Client: My target is the transcription elongation factor GreA from Bacillota: MKEYFVTKEHLESMKERLEYLKVTGRTQAAEKIKAARELGDLSENAEYDAAKEEQGFIEQEIRELDEKILHAVIIEENATSDTVSIGSTVTVKFIDDGVEDDEEIEYSILGTTEADVLNNKISNESPLGKALIGKKVNDIIDVETPNGGKVQYKIVKIK

The starting minibinder has 82 residues: MSERELEELQEAVRRARTREVVEALVRIIVRLLTPDPEEQERLERQYEAVWERFPEEEAIERIKKSLLRSVRFLILAARRAQ

Structure prediction before any mutation:
Amino acid sequence: MKEYFVTKEHLESMKERLEYLKVTGRTQAAEKIKAARELGDLSENAEYDAAKEEQGFIEQEIRELDEKILHAVIIEENATSDTVSIGSTVTVKFIDDGVEDDEEIEYSILGTTEADVLNNKISNESPLGKALIGKKVNDIIDVETPNGGKVQYKIVKIK
Amino acid sequence: MSERELEELQEAVRRARTREVVEALVRIIVRLLTPDPEEQERLERQYEAVWERFPEEEAIERIKKSLLRSVRFLILAARRAQ
């Protein structure tokens, strides 16, 4: 039994993925299995085996999404504090040798939920998330890499 | 990987125009971001989901934007290593 902390938008994305798998994914997998059987009459049919494996992955993802959605706890956007917390949306800039990049990057900080590379959703337990928690606008933070390097960011805005 | 090689990788991301090339770049960059095979697989699955959610042209644009941020991160890390 796990609680899954998500934004409202992330929950809707999970529901959309689930619907796609149930409506389209299952049907496509079933069609592939049927087509593979119609082509082969051998006891060893690689296309049939691959299609069955794909069907299994689809059914497993459906079960995982059902569980995540059932135990989802929505983290609402919160602007009650001037410090970064779980649920905050933070705008940062990279700093290169004391010079701020022009590009602003917006991150949403979530609990222990799954990250989303497309929508810049990071876990509070990730290196960047940990470094951001408790910080204020204009703070400069360091994030260490596995290679021993450090990357600096400046916090520009918290909402 | 050297800063020069990372800058070349950055340019390769900018020039990428096909799903095949973008997917190859995802594999390369993900392995640069983390040595952990489980984390690599998790990241690759997130990028694969993008192709399912968006038309190919839009998926390419979105993935490239994410990859460019990752390469910028790697370049900055390389400048400050040691």

Where do they meet?

Consultant: The binder's fourth helix lies across target strands, where hydrophobic Phe94 and Val151 sit beside acidic Asp96, Asp101 and Glu103. Its third helix meets a target loop carrying Val117 and Leu118. Every structure and outcome I describe is a computed prediction, not a laboratory measurement. Each design is compared with the best so far, which I call the reference.

Client: Does A81L weaken or strengthen the association with the target?

Consultant: It is predicted to strengthen it. Near the end of the binder's fourth helix, Ala81 only grazes target Gly149, whereas leucine rests against Asn147, Gly148 and Gly149. The longer side chain probably covers a turn that alanine hardly reaches. This design becomes the reference.

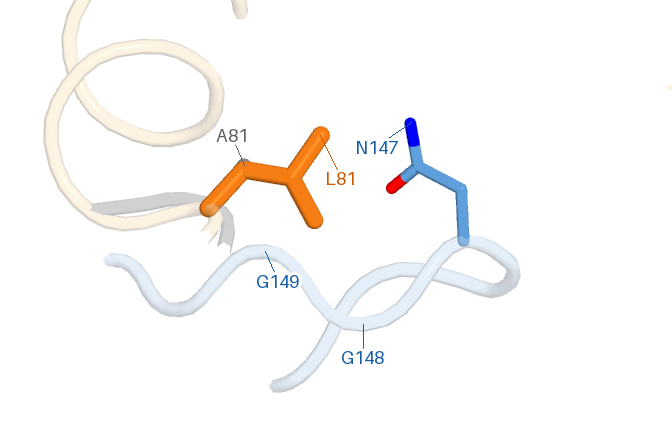
A81L, with the old side chain in gray, the new one in orange, and target Asn147, Gly148 and Gly149 in blue. In every panel, a dashed line is a polar contact in that particular model; only those that persist from model to model count as bonds in the text.

Client: Would A77G help or hurt the interaction?

Consultant: It should help, and it carries forward. Either residue in this fourth-helix position just brushes target Thr145, Gly149, Lys150 and Val151. With glycine, however, binder Arg80 gains a backbone-to-backbone hydrogen bond with target Lys150, although binder Leu81 loses target Gly148. Removing the methyl group may let the helix settle closer.

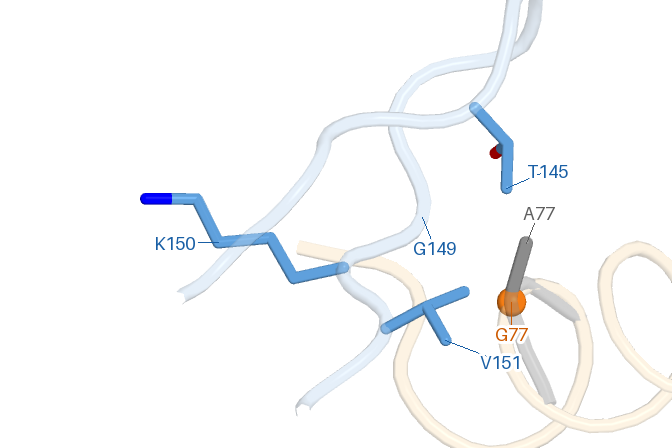
A77G near target Thr145, Gly149, Lys150 and Val151, with the old binder superimposed on the new pose.

Client: Suppose I introduce G77H. What happens to binding?

Consultant: Predicted binding drops sharply. No reliable pose emerges, so there are no new contacts to interpret. My inference is that a bulky ring cannot fit where even alanine does less well than glycine. Gly77 stays.

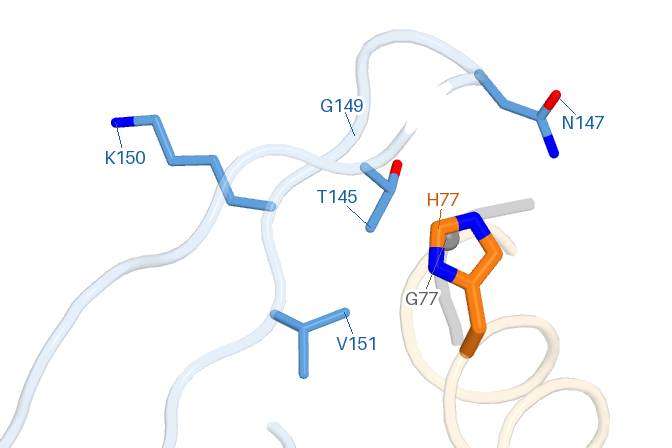
G77H with target Thr145, Asn147, Gly149, Lys150 and Val151.

Client: How would binding shift if the binder took on R79H?

Consultant: It would weaken, according to the prediction. Arg79 on the binder's fourth helix forms a salt bridge with target Asp96, while histidine offers a hydrogen bond. Shorter and mostly uncharged, histidine is presumably a poorer partner for a carboxylate. The reference keeps arginine.

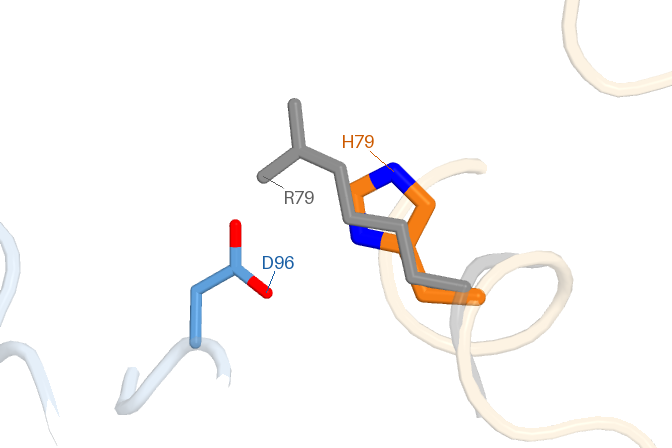
R79H with target Asp96.

Client: Would E48A hurt how the binder sticks?

Consultant: No, I expect no real effect. Neither residue at this third-helix position keeps a steady hold on the target, which may explain the indifference. A salt bridge appears between binder Arg69 and target Glu103 without improving the outcome, and the substitution is not kept.

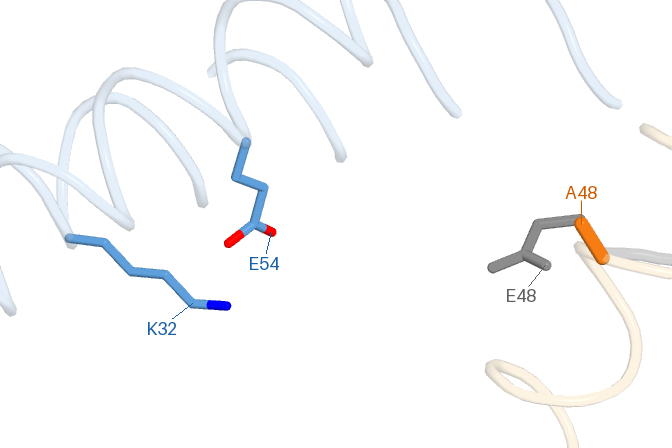
E48A with target Lys32 and Glu54.

Client: Does R42N weaken or strengthen the association?

Consultant: Neither, as modelled. Arg42, also in the binder's third helix, has no lasting target contact, and asparagine adds none. Binder Glu41 loses its contact with target Phe57, apparently at little cost. The reference is unchanged.

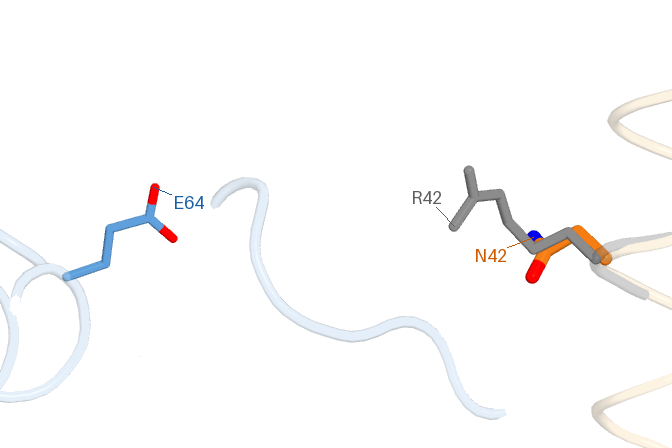
R42N with target Glu64.

Client: Would V50A help or hurt?

Consultant: Help, the prediction says. Both valine and alanine on the binder's third helix sit against target Leu118. With alanine, binder Tyr47 also reaches that leucine, while binder Phe54 and Arg62 let go of it, and the contact between binder Glu41 and target Phe57 disappears. The smaller side chain may let the target loop seat differently against the helix. This is the new reference.

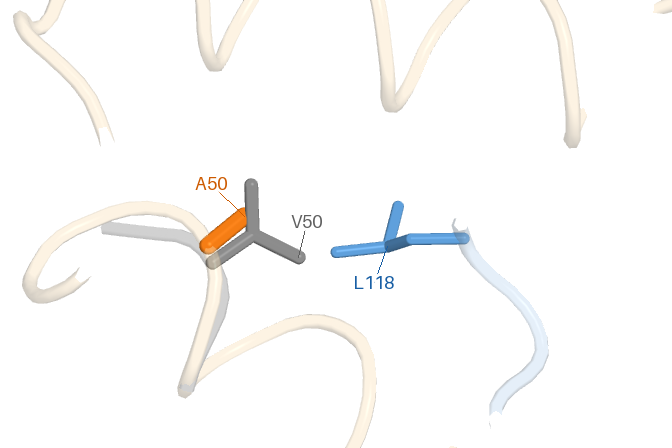
V50A with target Leu118.

Client: If I introduce Q46R, what happens to binding?

Consultant: It is expected to decrease. Gln46 on the binder's third helix lies against target Val117 and hydrogen-bonds to its backbone. Arginine bonds instead to the backbone of target Thr113 and Ala115, giving up both Val117 contacts. Glutamine's reach seems better matched to this loop, and it stays.

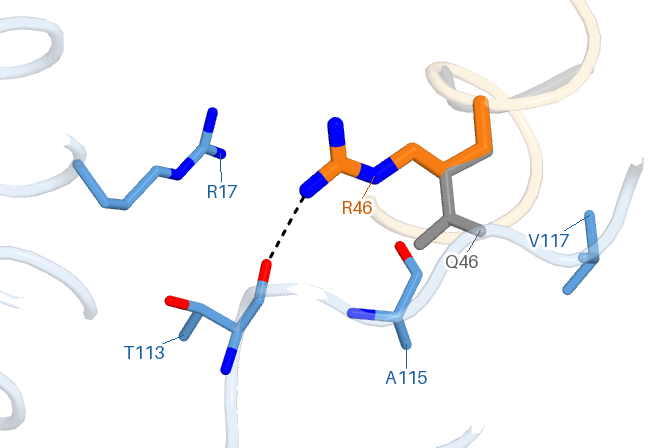
Q46R with target Arg17, Thr113, Ala115 and Val117, the old binder superimposed on the new pose.

Client: How would binding shift with Y47E?

Consultant: It would likely weaken, going by the prediction. Tyr47 on the binder's third helix covers target Val117 and Leu118, whereas glutamate merely skims Leu118. Binder Gln46 also stops packing against target Val117, though it gains a hydrogen bond to the Ala115 backbone. A charged group is probably a poor replacement for an aromatic ring on these greasy residues. Tyrosine remains.

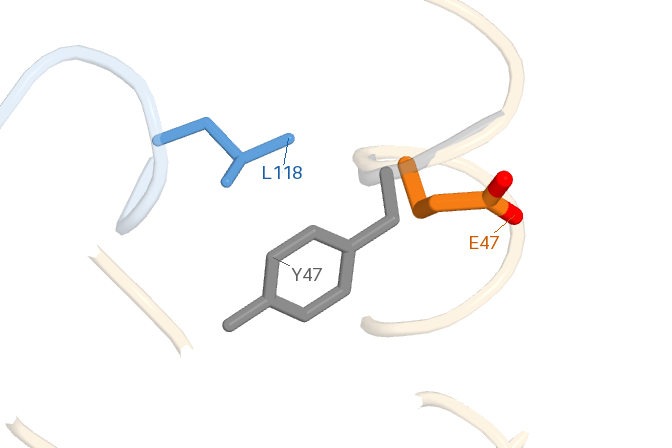
Y47E with target Leu118, the old binder superimposed on the new pose.

Client: Would L76I hurt the binder's grip?

Consultant: No, its computed grip is about the same. From the fourth helix, both isomers nestle against target Phe94, Asp96 and Val151, suggesting that either hydrophobic shape fits. Binder Arg72, Arg79 and Arg80 pick up some packing with no clear benefit, so the reference retains leucine.

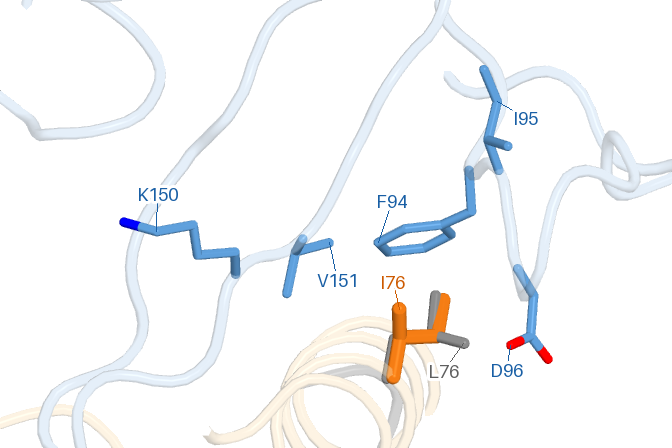
L76I with target Phe94, Ile95, Asp96, Lys150 and Val151.

Client: Does Q46T/Q82Y weaken or strengthen the association?

Consultant: It is predicted to weaken it. Binder Thr46 touches target Asp116 and Val117 but lacks glutamine's hydrogen bond. At the binder's tail, Gln82 grazes target Gly148 and Lys150, while tyrosine finds no stable partner. Binder Arg53 also loses its salt bridge to target Asp116, and binder Arg80 its backbone bond to target Lys150. These polar losses may explain the decline, but I cannot assign it to one substitution. Neither is kept.

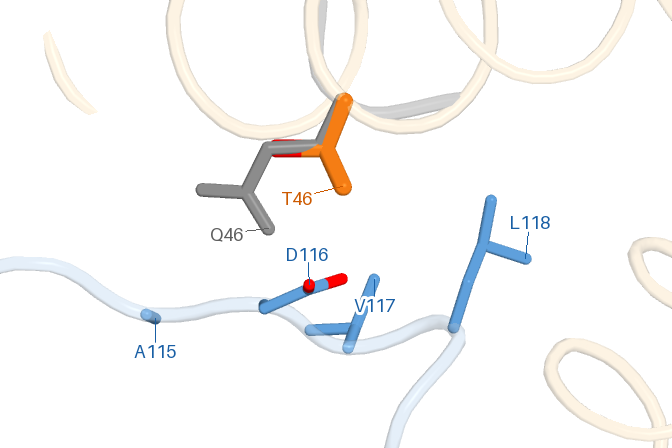
Q46T with target Ala115, Asp116, Val117 and Leu118, the old binder superimposed on the new pose.

Client: Would Y47D help or hurt the interaction?

Consultant: Hurt, as modelled. Aspartate gives up tyrosine's contacts with target Val117 and Leu118, and binder Gln46 loses its hydrogen bond to that loop. New contacts from binder Arg69 and Arg80 do not compensate. As with glutamate, the likely problem is lost hydrophobic cover, and the reference stands.

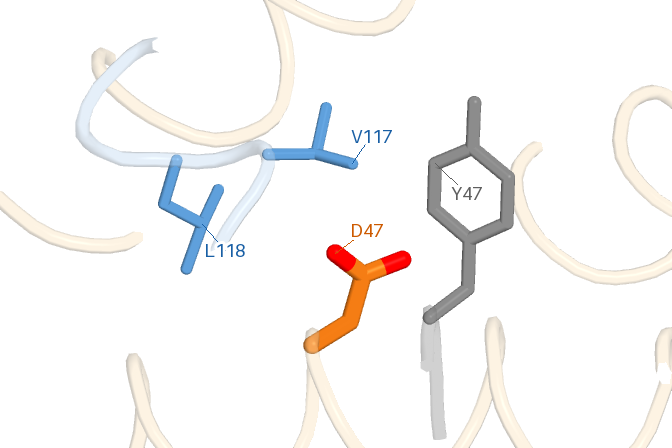
Y47D with target Val117 and Leu118.

Client: Say I introduce F73L. What happens to binding?

Consultant: Predicted binding stays put. Phe73 on the binder's fourth helix sits among target Phe94, Val143, Thr145, Val151 and Tyr153. Leucine loses Val143 and Tyr153 but holds the others and reaches target Pro146, as does binder Leu74. Binder Gln46 and Arg69 gain polar contacts, while binder Leu81 leaves target Asn147. The exchanges seem to balance, and phenylalanine stays.

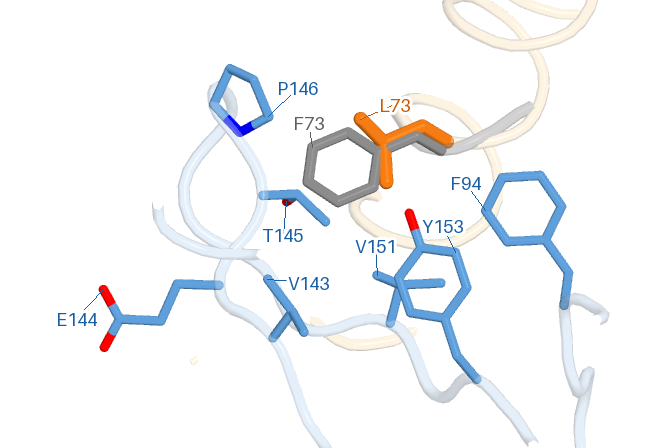
F73L with target Phe94, Val143, Thr145, Pro146, Val151 and Tyr153.

Client: How would binding shift if the binder took on L33T/K65L?

Consultant: It is expected to strengthen, and both substitutions enter the reference. Position 33 in the binder's second helix only brushes target Pro146, before and after. In its fourth helix, Lys65 has no steady partner, and leucine just reaches target Glu103. Elsewhere, binder Pro35, Leu43 and Gln46 gain packing against target Pro146, Val117 and Asp116, respectively, while binder Arg69 loses a hydrogen bond to target Asn120. The direct contacts explain little, so the benefit may be indirect, and neither substitution can take the credit alone.

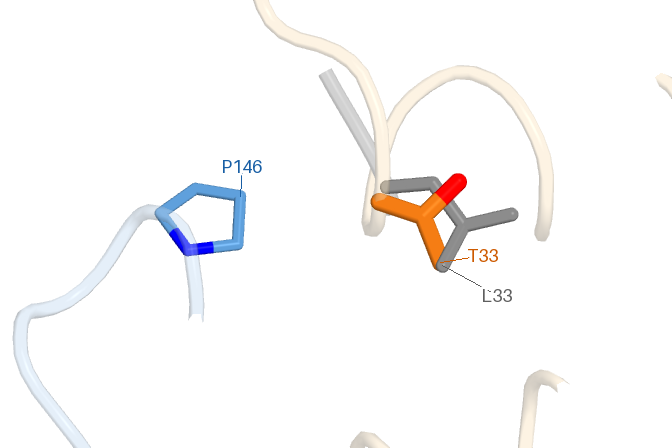
L33T with target Pro146.

Client: Would R69D hurt how the binder sticks?

Consultant: Yes, it is predicted to hurt badly. Arg69 on the binder's fourth helix forms a salt bridge with target Glu103 and leans on Ile105. Aspartate puts a negative charge beside that glutamate, so repulsion is a likely cause. Binder Arg72 trades target Asp96 for Glu103, and binder Phe73 loses target Phe94 and Tyr153, suggesting that the disturbance spreads into the hydrophobic patch. Arginine stays.

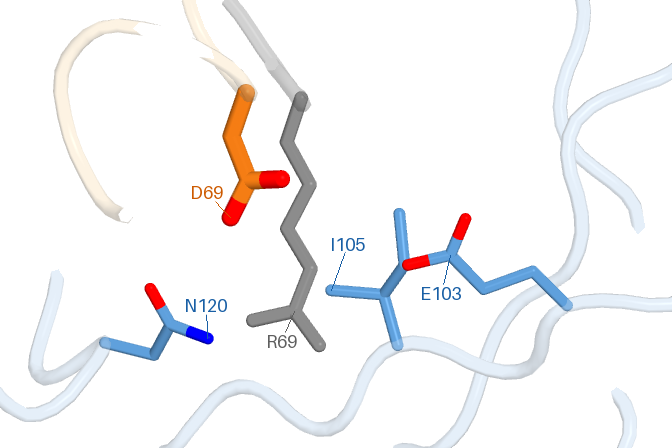
R69D with target Glu103, Ile105 and Asn120.

Client: Does L43I/R79E weaken or strengthen the association?

Consultant: It weakens the computed association. On the binder's third helix, isoleucine makes only glancing contact with target Val117, where Leu43 packs against it. Binder Glu79 replaces a salt bridge with a like charge near target Asp96, and binder Phe73 loses target Tyr153. Harm from the charge reversal would agree with R79H, but either substitution could contribute. The pair is dropped.

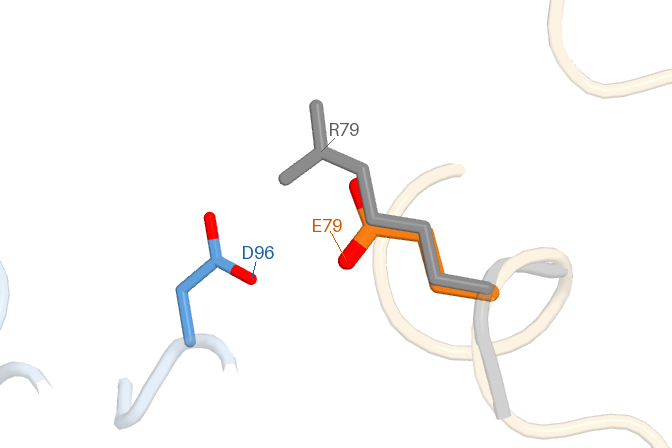
R79E with target Asp96.

Client: Would R42K/R53K help or hurt?

Consultant: Neither, really, in the prediction. Both substitutions preserve positive charge on the binder's third helix. Position 42 loses a faint contact with target Thr112, and position 53 goes from a salt bridge with target Asp116 to a light touch. Binder Gln46 also leaves that aspartate, while binder Arg79 adds packing against target Asp96. The bridge seems dispensable, at least with lysine there. The reference stays as it is.

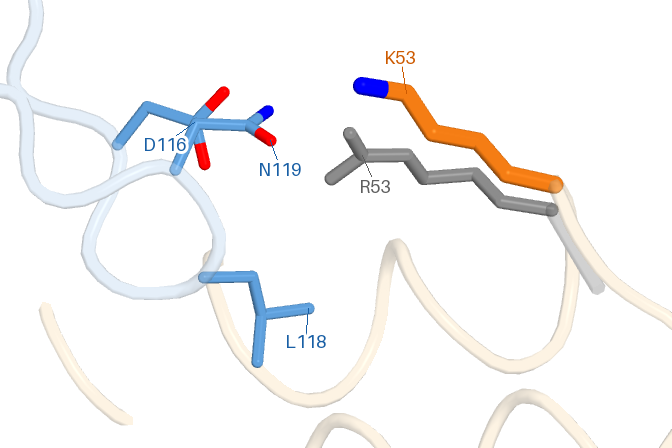
R53K with target Asp116, Leu118 and Asn119.

Client: Suppose I introduce R72D/F73M. What happens to binding?

Consultant: Modelled binding falls steeply. Arg72 on the binder's fourth helix lies against target Phe94 and forms salt bridges with Asp96 and Asp101. Aspartate loses all this and sits near the target's like-charged Glu103. Binder Met73 contacts only target Thr145 and Pro146, leaving most of phenylalanine's patch. Binder Arg69 loses its salt bridge and Pro35 its packing, and new contacts from binder Leu74 to target Pro146 and Asn147 do not make up for them. Repulsion and lost packing may both matter, but this design cannot separate them. Neither substitution carries forward.

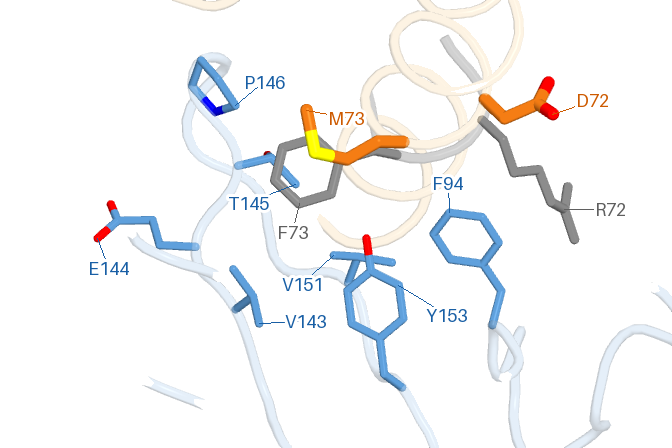
R72D/F73M with target Phe94, Val143, Thr145, Pro146, Val151 and Tyr153.

Client: Which design comes out best overall?

Consultant: The one carrying L33T/V50A/K65L/A77G/A81L. It is predicted to bind far better than the starting design, with a confidently modelled interface. Its sequence is: MSERELEELQEAVRRARTREVVEALVRIIVRLTTPDPEEQERLERQYEAAWERFPEEEAIERIKLSLLRSVRFLILGARRLQ

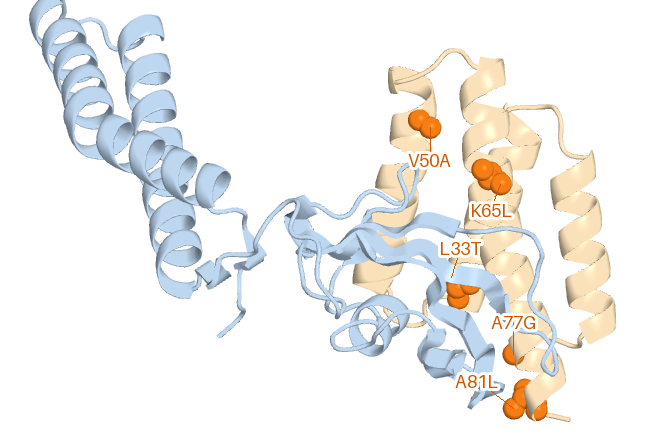
The final complex, with the target in pale blue, the binder in pale orange, and the side chains that differ from the start as orange spheres.

Client: So what does this target want from a binder?

Consultant: The predictions favor a fourth helix that combines positive charge with hydrophobic packing. Binder Arg69, Arg72 and Arg79 meet the target's acidic group of Asp96, Asp101 and Glu103. Binder positions 73 and 76 cover target Phe94 and Val151, with phenylalanine or leucine serving at 73 and leucine or isoleucine at 76. Glycine is favored at binder position 77 and leucine at 81.

Against the target's Val117 and Leu118 loop, they favor binder Gln46 for its hydrogen bond to the backbone, Tyr47 for its broad ring, and a small alanine at 50. Binder Thr33 and Leu65 are supported only as a pair, while positions 42 and 48 tolerate the substitutions tried.

The binder changes they disfavor are acidic residues facing the target's acidic group or replacing Tyr47, histidine at 77 or 79, and replacements at 46 that give up the hydrogen bond to target Val117.